The binder covers a largely helical surface on a zinc finger domain-containing protein from Actinomycetes. Small and medium nonpolar side chains fill the middle of this surface, with a histidine-bearing loop and charged residues around it.

Target sequence: MNRVDIPEILELVGISATDIAITHWHTTIGHLGIATVREAIEIHQRANTFLPTAREILDIAADIHERDNPTLQPARRHAVMTAYTLTGSLNHACPRCGAKPGDTCTAVTGLEAHAPCVARLTRKTVAA

Starting binder, a 71-residue miniprotein: SEDEEFEALLARVREKTSGVPEEYRNELVGSLEWLRNDLGWSVDEIRTIAKRAVAIHIMVHRLSRALAAAQ

Backbone model:
Amino acid sequence: MNRVDIPEILELVGISATDIAITHWHTTIGHLGIATVREAIEIHQRANTFLPTAREILDIAADIHERDNPTLQPARRHAVMTAYTLTGSLNHACPRCGAKPGDTCTAVTGLEAHAPCVARLTRKTVAA
Amino acid sequence: SEDEEFEALLARVREKTSGVPEEYRNELVGSLEWLRNDLGWSVDEIRTIAKRAVAIHIMVHRLSRALAAAQ
């Protein structure tokens, strides 16, 4: 989006459109489409009562982009599997979710977790 | 209090992972809460493992973006 679009974005979040704020937000999110930024602001406002930073909007916009571009999901799964390999987490069972050696962890939602459970990152016994 | 120390630990973990997608950050925080609430780990024990867990979540996010950019 163009610099002239930034004052509208700042109004949506409730931030004064000073020249410093316009420059900062344009530098941080200016490569994004205005529709993506509007959705990111709505997501933040639905979940929070505090004003977003430009960085928080950038991060939510990255999530929207992954949702809208299915070809990015293989890269994410590869990164997740790399974490399992580097930590050796597949070499033993997970004490939290019950995943067997060789299996990835399950989140509390019932879906595959996005990283090894924290409890799986240690060899410390959990039967304390 | 140890409760205040744990909440401060969670706040710092959230701060350090602010660039990681919210869903993944919530998984991380929930796992730390499980260690305290279900296994009774001390805050000091959790702080130690949390450092490694934060690094792993950041690495997964950054590697995912780097691999996507290489396509």

The binder's third helix lies along target Ala79, Val80, Ala83, Val118 and Leu121, while its second helix meets target His114 and Val118. All structures and binding effects described here are computed rather than measured. Each mutant is compared with its parent, the best design up to that point.

## Mutant 1

For the binder carrying serine 64 to glutamate, predicted association with the target is favored over the parent. Both side chains rest against target Arg76 from the third helix, and an acid plausibly suits this basic neighbor, although no salt bridge appears. Elsewhere, binder Asn26 gains a hydrogen bond to target Glu56, and binder Glu23 reaches target Asp59. This mutant becomes the parent.

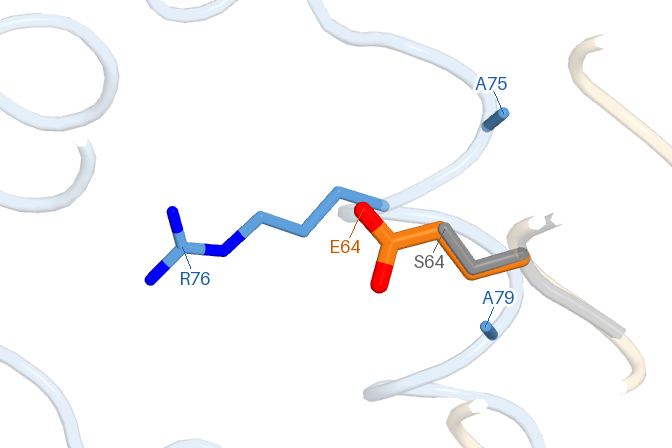
Serine 64 to glutamate, with the old side chain in gray, the new one in orange, and target Ala75, Arg76 and Ala79 in blue. The close-ups each come from a single predicted structure, whose polar contacts are dashed; the text goes by what most predictions agree on, which may be fewer bonds.

## Mutant 2

The expected effect of glutamate 23 to arginine with alanine 53 to arginine is that binding gets much weaker. In the parent, Glu23 touches target Asp59, Ile60 and His114, and Ala53 sits against target Val118. The mutant cannot be placed reliably on the target. Crowding at Val118 is one possible cause, but neither substitution is tested alone.

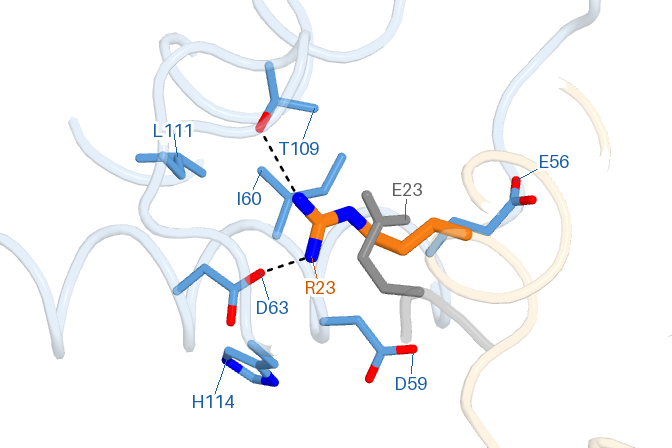
Glutamate 23 to arginine, with target Asp59, Ile60, Asp63 and His114.

## Mutant 3

Swapped into the parent, asparagine 26 to aspartate is predicted to impair binding. This second-helix residue loses its hydrogen bond to target Glu56, probably because a carboxylate cannot donate as the amide does and repels another acid. A new salt bridge between binder Glu64 and target Arg76 does not compensate.

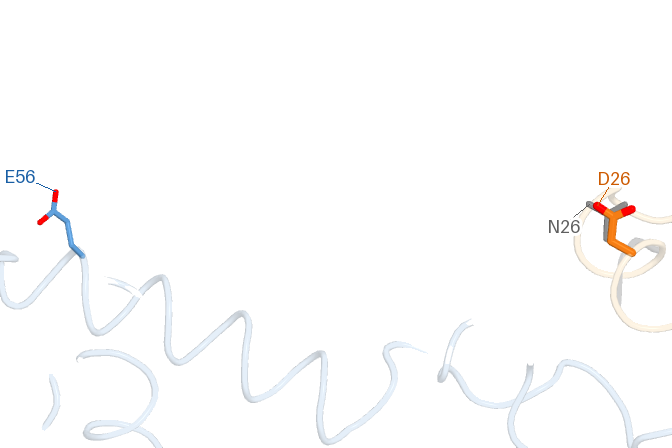
Asparagine 26 to aspartate, with target Glu56.

## Mutant 4

Judged against the parent, glutamate 64 to leucine confers diminished predicted binding. Leucine still lies against target Arg76 and also reaches His114, but binder Val60 leaves target Ala79 and Val80, and the hydrogen bond from binder Asn26 disappears. Added nonpolar contact seems a poor exchange for a negative charge near the arginine.

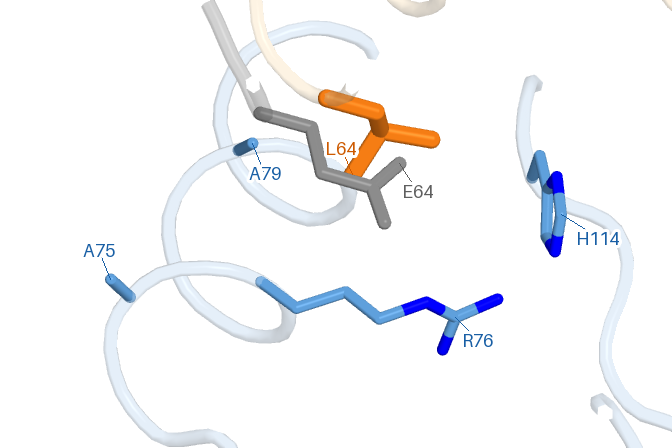
Glutamate 64 to leucine, with target Arg76 and His114.

## Mutant 5

With isoleucine 56 to phenylalanine, modelled association is strongly disfavored relative to the parent. The isoleucine, midway along the third helix, nestles against target Thr87 and Leu121, whereas the mutant has no dependable bound arrangement. The rigid ring may be too large for this space.

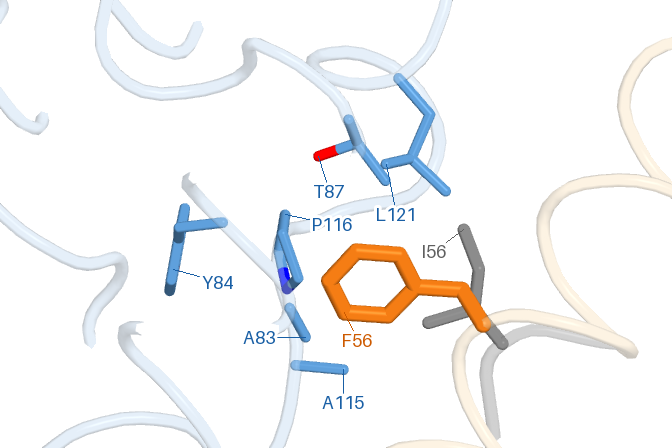
Isoleucine 56 to phenylalanine, with target Ala83, Thr87 and Leu121.

## Mutant 6

Tyrosine 24 to tryptophan with glutamate 64 to arginine is expected to make binding weaker. Binder Trp24 keeps the tyrosine's contact with target His114 and adds a hydrogen bond, while binder Arg64 puts a positive charge beside target Arg76. Repulsion would fit the earlier results at position 64, though the tryptophan may also contribute.

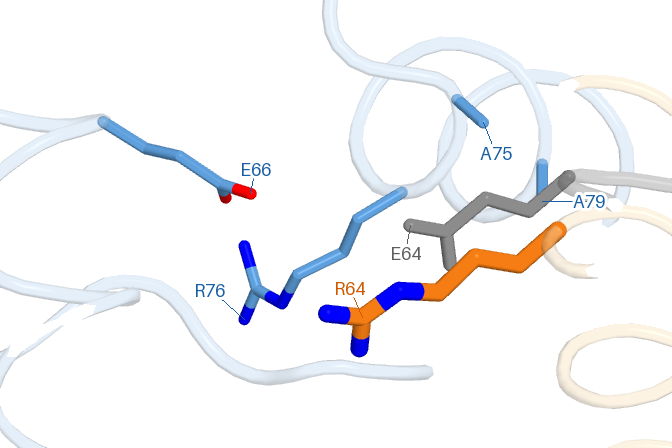
Glutamate 64 to arginine, with target Ala75, Arg76 and Ala79.

## Mutant 7

Introduced together, isoleucine 56 to alanine and valine 60 to proline severely impair predicted binding. The parent's Ile56 covers target Thr87 and Leu121, and its Val60 covers target Ala79 and Val80. No trustworthy complex emerges for the mutant. Alanine removes nonpolar surface and proline tends to disrupt helices, so either could be responsible.

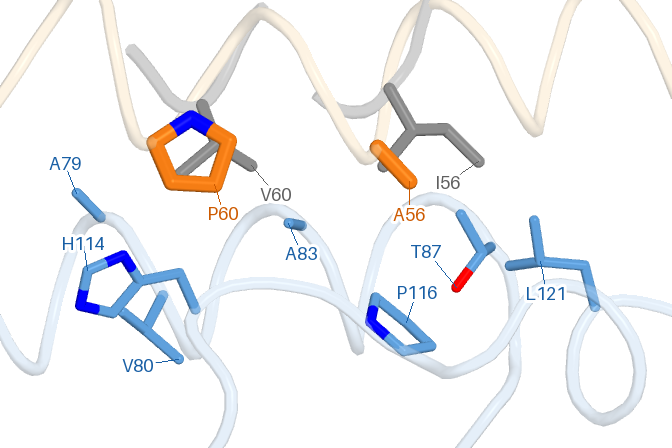
Isoleucine 56 to alanine and valine 60 to proline, with target Ala79, Val80, Thr87 and Leu121.

## Mutant 8

Relative to the parent, isoleucine 49 to threonine with histidine 57 to asparagine confers diminished computed binding. Binder Thr49 retains target Val118 but loses Leu121, and binder Asn57 only grazes target Ala115, where the histidine rests. Binder Asn26 also loses its hydrogen bond. The smaller polar side chains probably cover this nonpolar patch less well.

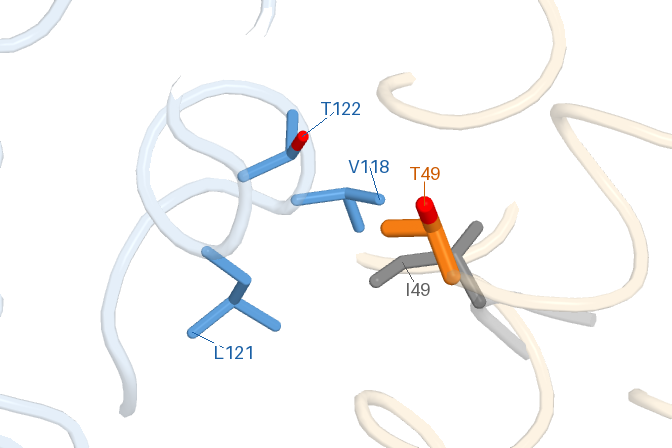
Isoleucine 49 to threonine, with target Val118, Leu121 and Thr122.

## Mutant 9

For the binder carrying glutamate 22 to arginine, predicted association is on par with the parent. Arginine replaces a like-charge approach to target Glu56 with a salt bridge and touches target Phe50. However, binder Asn26 and Glu23 lose their respective contacts with target Glu56 and Asp59, which may cancel the gain. The parent is retained.

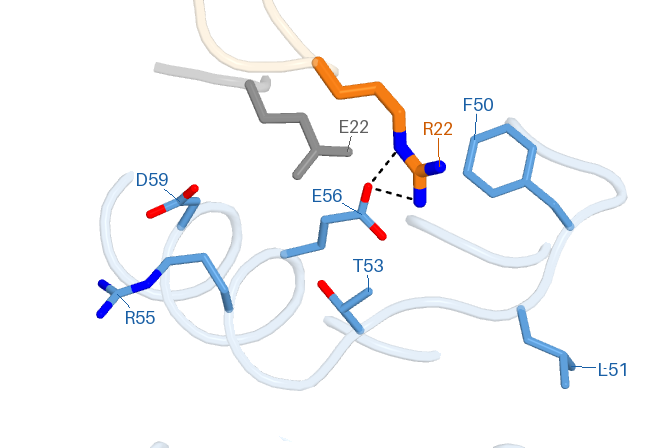
Glutamate 22 to arginine, with target Phe50, Glu56 and Asp59.

## Mutant 10

The expected effect of leucine 39 to glutamine with histidine 61 to tryptophan is that binding gets stronger. At the end of the binder's second helix, Leu39 leans on target Val126, whereas Gln39 meets target Ala127 and hydrogen-bonds to its backbone. Binder position 61 makes no persistent target contact before or after. The glutamine offers the more visible explanation, but its effect is not isolated. Both substitutions are carried forward.

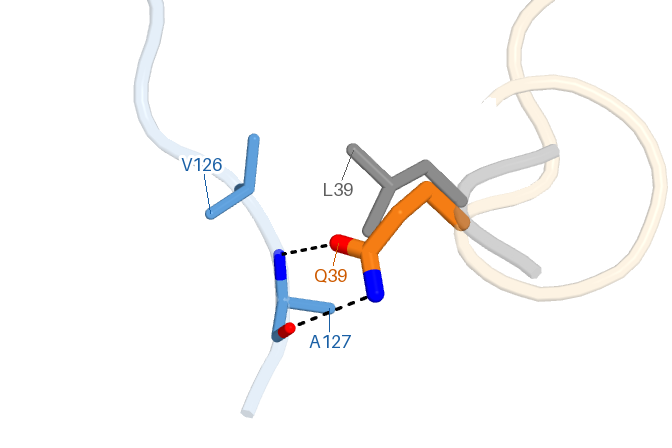
Leucine 39 to glutamine, with target Val126 and Ala127.

## Mutant 11

Placed in the new parent, asparagine 26 to aspartate and histidine 57 to aspartate are predicted to impair binding. The hydrogen bond to target Glu56 is lost again, and binder Asp57 keeps little of the histidine's contact with target Ala115. Since Asp26 is unfavorable by itself in an earlier parent, any added cost at position 57 is uncertain.

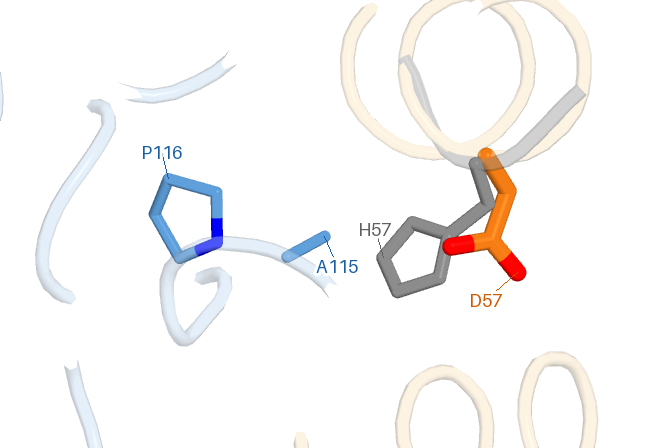
Histidine 57 to aspartate, with target Ala115 and Pro116.

## Mutant 12

Judged against the parent, serine 31 to glycine with isoleucine 56 to valine confers improved predicted binding. Binder Gly31 largely gives up the serine's contact with target Val118, and binder Leu32 and Leu35 also withdraw from it. Binder Val56 keeps target Leu121 but loses Thr87, while binder Ile49 gains target Thr122. These changes are mostly losses and do not explain the result. Both substitutions enter the parent.

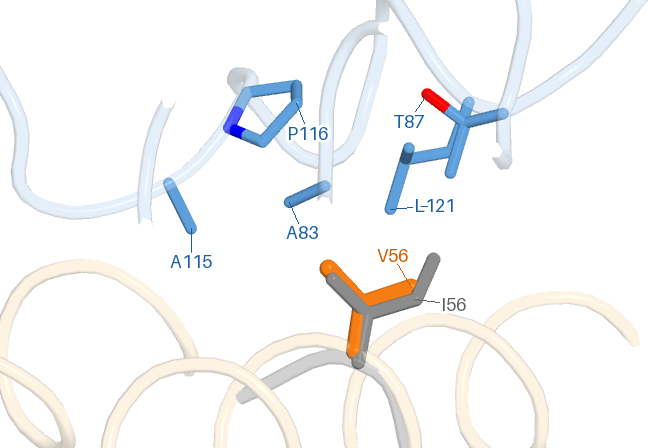
Isoleucine 56 to valine, with target Thr87 and Leu121.

## Mutant 13

With glutamate 23 to methionine and leucine 28 to tyrosine, computed association is strongly disfavored. Binder Met23 touches target Ile60 in place of Asp59 and His114, while binder position 28 only brushes target Val118 in either form. Losing the glutamate's contacts may matter, or the tyrosine may disturb the binder's own packing.

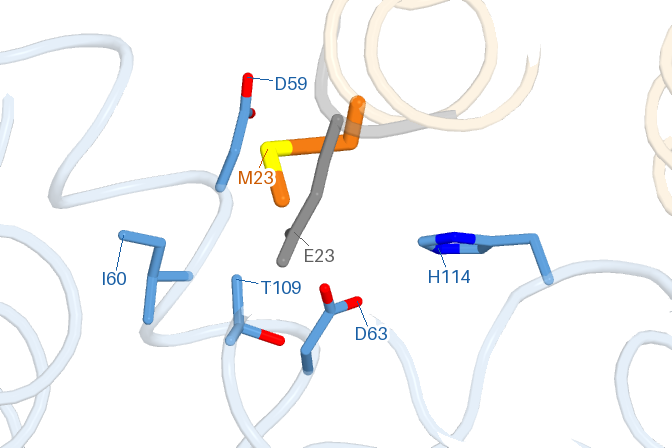
Glutamate 23 to methionine, with target Asp59, Ile60 and His114.

## Mutant 14

Glutamate 27 to glutamine with methionine 59 to isoleucine is expected to make binding much weaker. Binder Glu27 hydrogen-bonds to the side chain and backbone of target His114. Glutamine bonds only to backbone, at target His114 and Ala115, and loses Ala107. Binder Ile59 gives up the methionine's contacts with target Ala83 and Leu86. Both helices thus lose interactions, and their shares of the decline cannot be separated.

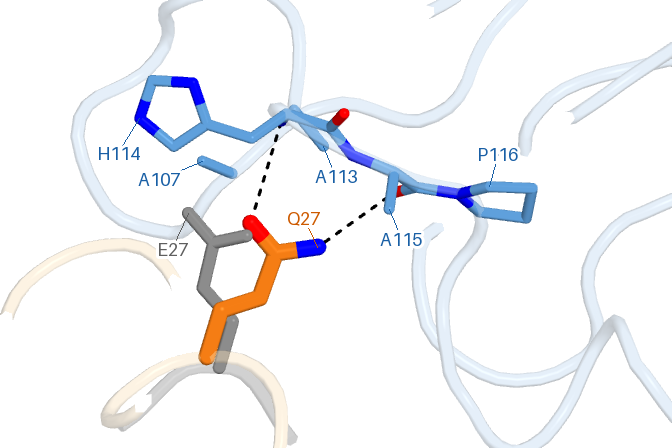
Glutamate 27 to glutamine, with target Ala107, Ala113, His114 and Ala115.

## Mutant 15

Swapped into the parent, tyrosine 24 to aspartate and glutamine 39 to alanine impair modelled binding. Binder Asp24 stays against target His114, adding a hydrogen bond to it and a salt bridge to target Arg76. Binder Ala39 loses the glutamine's hold on target Val126 and Ala127. That loss may outweigh the new polar contacts, or the aromatic ring may itself be useful.

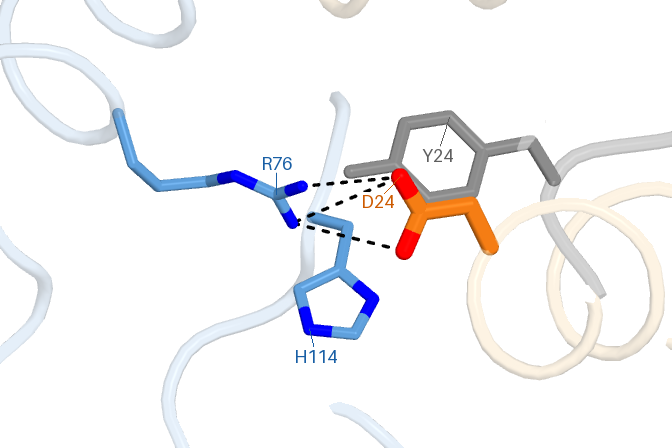
Tyrosine 24 to aspartate, with target Arg76 and His114.

## Mutant 16

Compared with the parent, glutamate 27 to leucine with valine 56 to tyrosine confers greatly diminished predicted binding. Binder Leu27 touches target Ala115 but cannot reproduce the glutamate's hydrogen bonds to target His114. Binder Tyr56 reaches target Thr87 as well as Leu121, yet puts a ring where phenylalanine also fares badly. Both substitutions plausibly contribute.

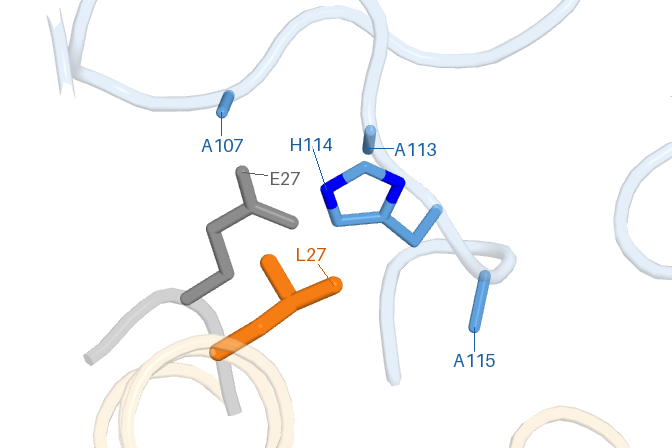
Glutamate 27 to leucine, with target Ala107, Ala113, His114 and Ala115.

## Mutant 17

For the binder carrying glutamate 22 to tryptophan and leucine 32 to methionine, predicted association is disfavored relative to the parent. Binder Trp22 removes an acid from beside target Glu56 and Asp59, lies against both and Ile60, and hydrogen-bonds to Asp59. Binder Met32, like the leucine, scarcely reaches target Val118. These apparently helpful contacts leave the decline unexplained.

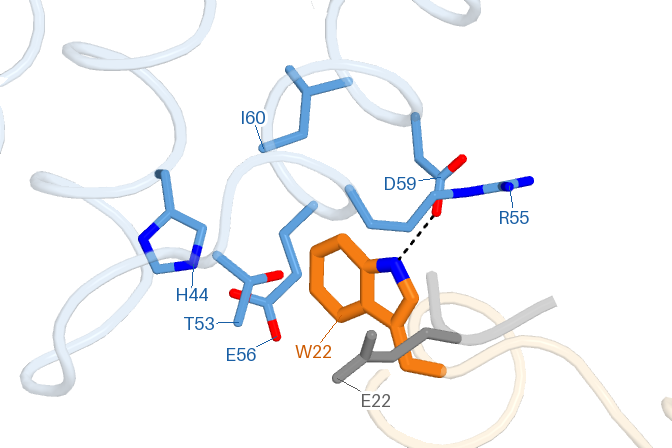
Glutamate 22 to tryptophan, with target Glu56, Asp59 and Ile60.

## The resulting design and the target's preferences

Mutant 12 is the best design overall, with far better predicted binding than the starting binder and a confidently modelled interface. It carries serine 31 to glycine, leucine 39 to glutamine, isoleucine 56 to valine, histidine 61 to tryptophan and serine 64 to glutamate.

Final binder sequence: SEDEEFEALLARVREKTSGVPEEYRNELVGGLEWLRNDQGWSVDEIRTIAKRAVAVHIMVWRLERALAAAQ

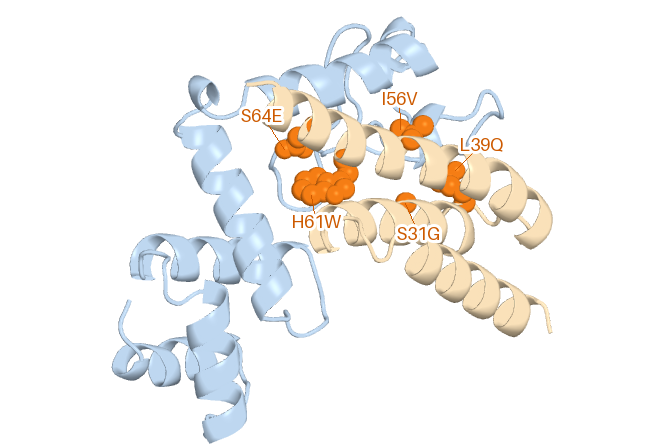
The final complex, with the target in pale blue, the binder in pale orange and side chains that differ from the start as orange spheres.

The predictions favor a third helix that presents mainly aliphatic side chains to the target's nonpolar center. Binder Ile49, Ala53 and Val56 cover target Val118 and Leu121, binder His57 rests on target Ala115, and binder Met59, Val60, Leu63 and Leu67 follow the target helix from Ala75 to Leu86. Position 56 accommodates valine or isoleucine.

Around this center, the favored designs use specific polar partners: binder Glu27 at target His114, flanked by binder Glu23 and Tyr24; binder Glu64 beside target Arg76; and binder Gln39 at the backbone of target Ala127. Asparagine is preferred to aspartate at binder position 26, although its hydrogen bond is not evident in the final complex. Binder Trp34, Trp41, Glu45 and Arg52 also contact the target but are never varied.

Single substitutions argue against phenylalanine at binder position 56, aspartate at 26 and leucine at 64. Paired substitutions argue, less directly, against replacing binder Glu23 or Glu27, against arginine at 53 or 64, and against proline or smaller polar residues in the third helix's contact face. Extra contacts alone do not ensure better predicted binding, as neither mutant at position 22 improves on its parent.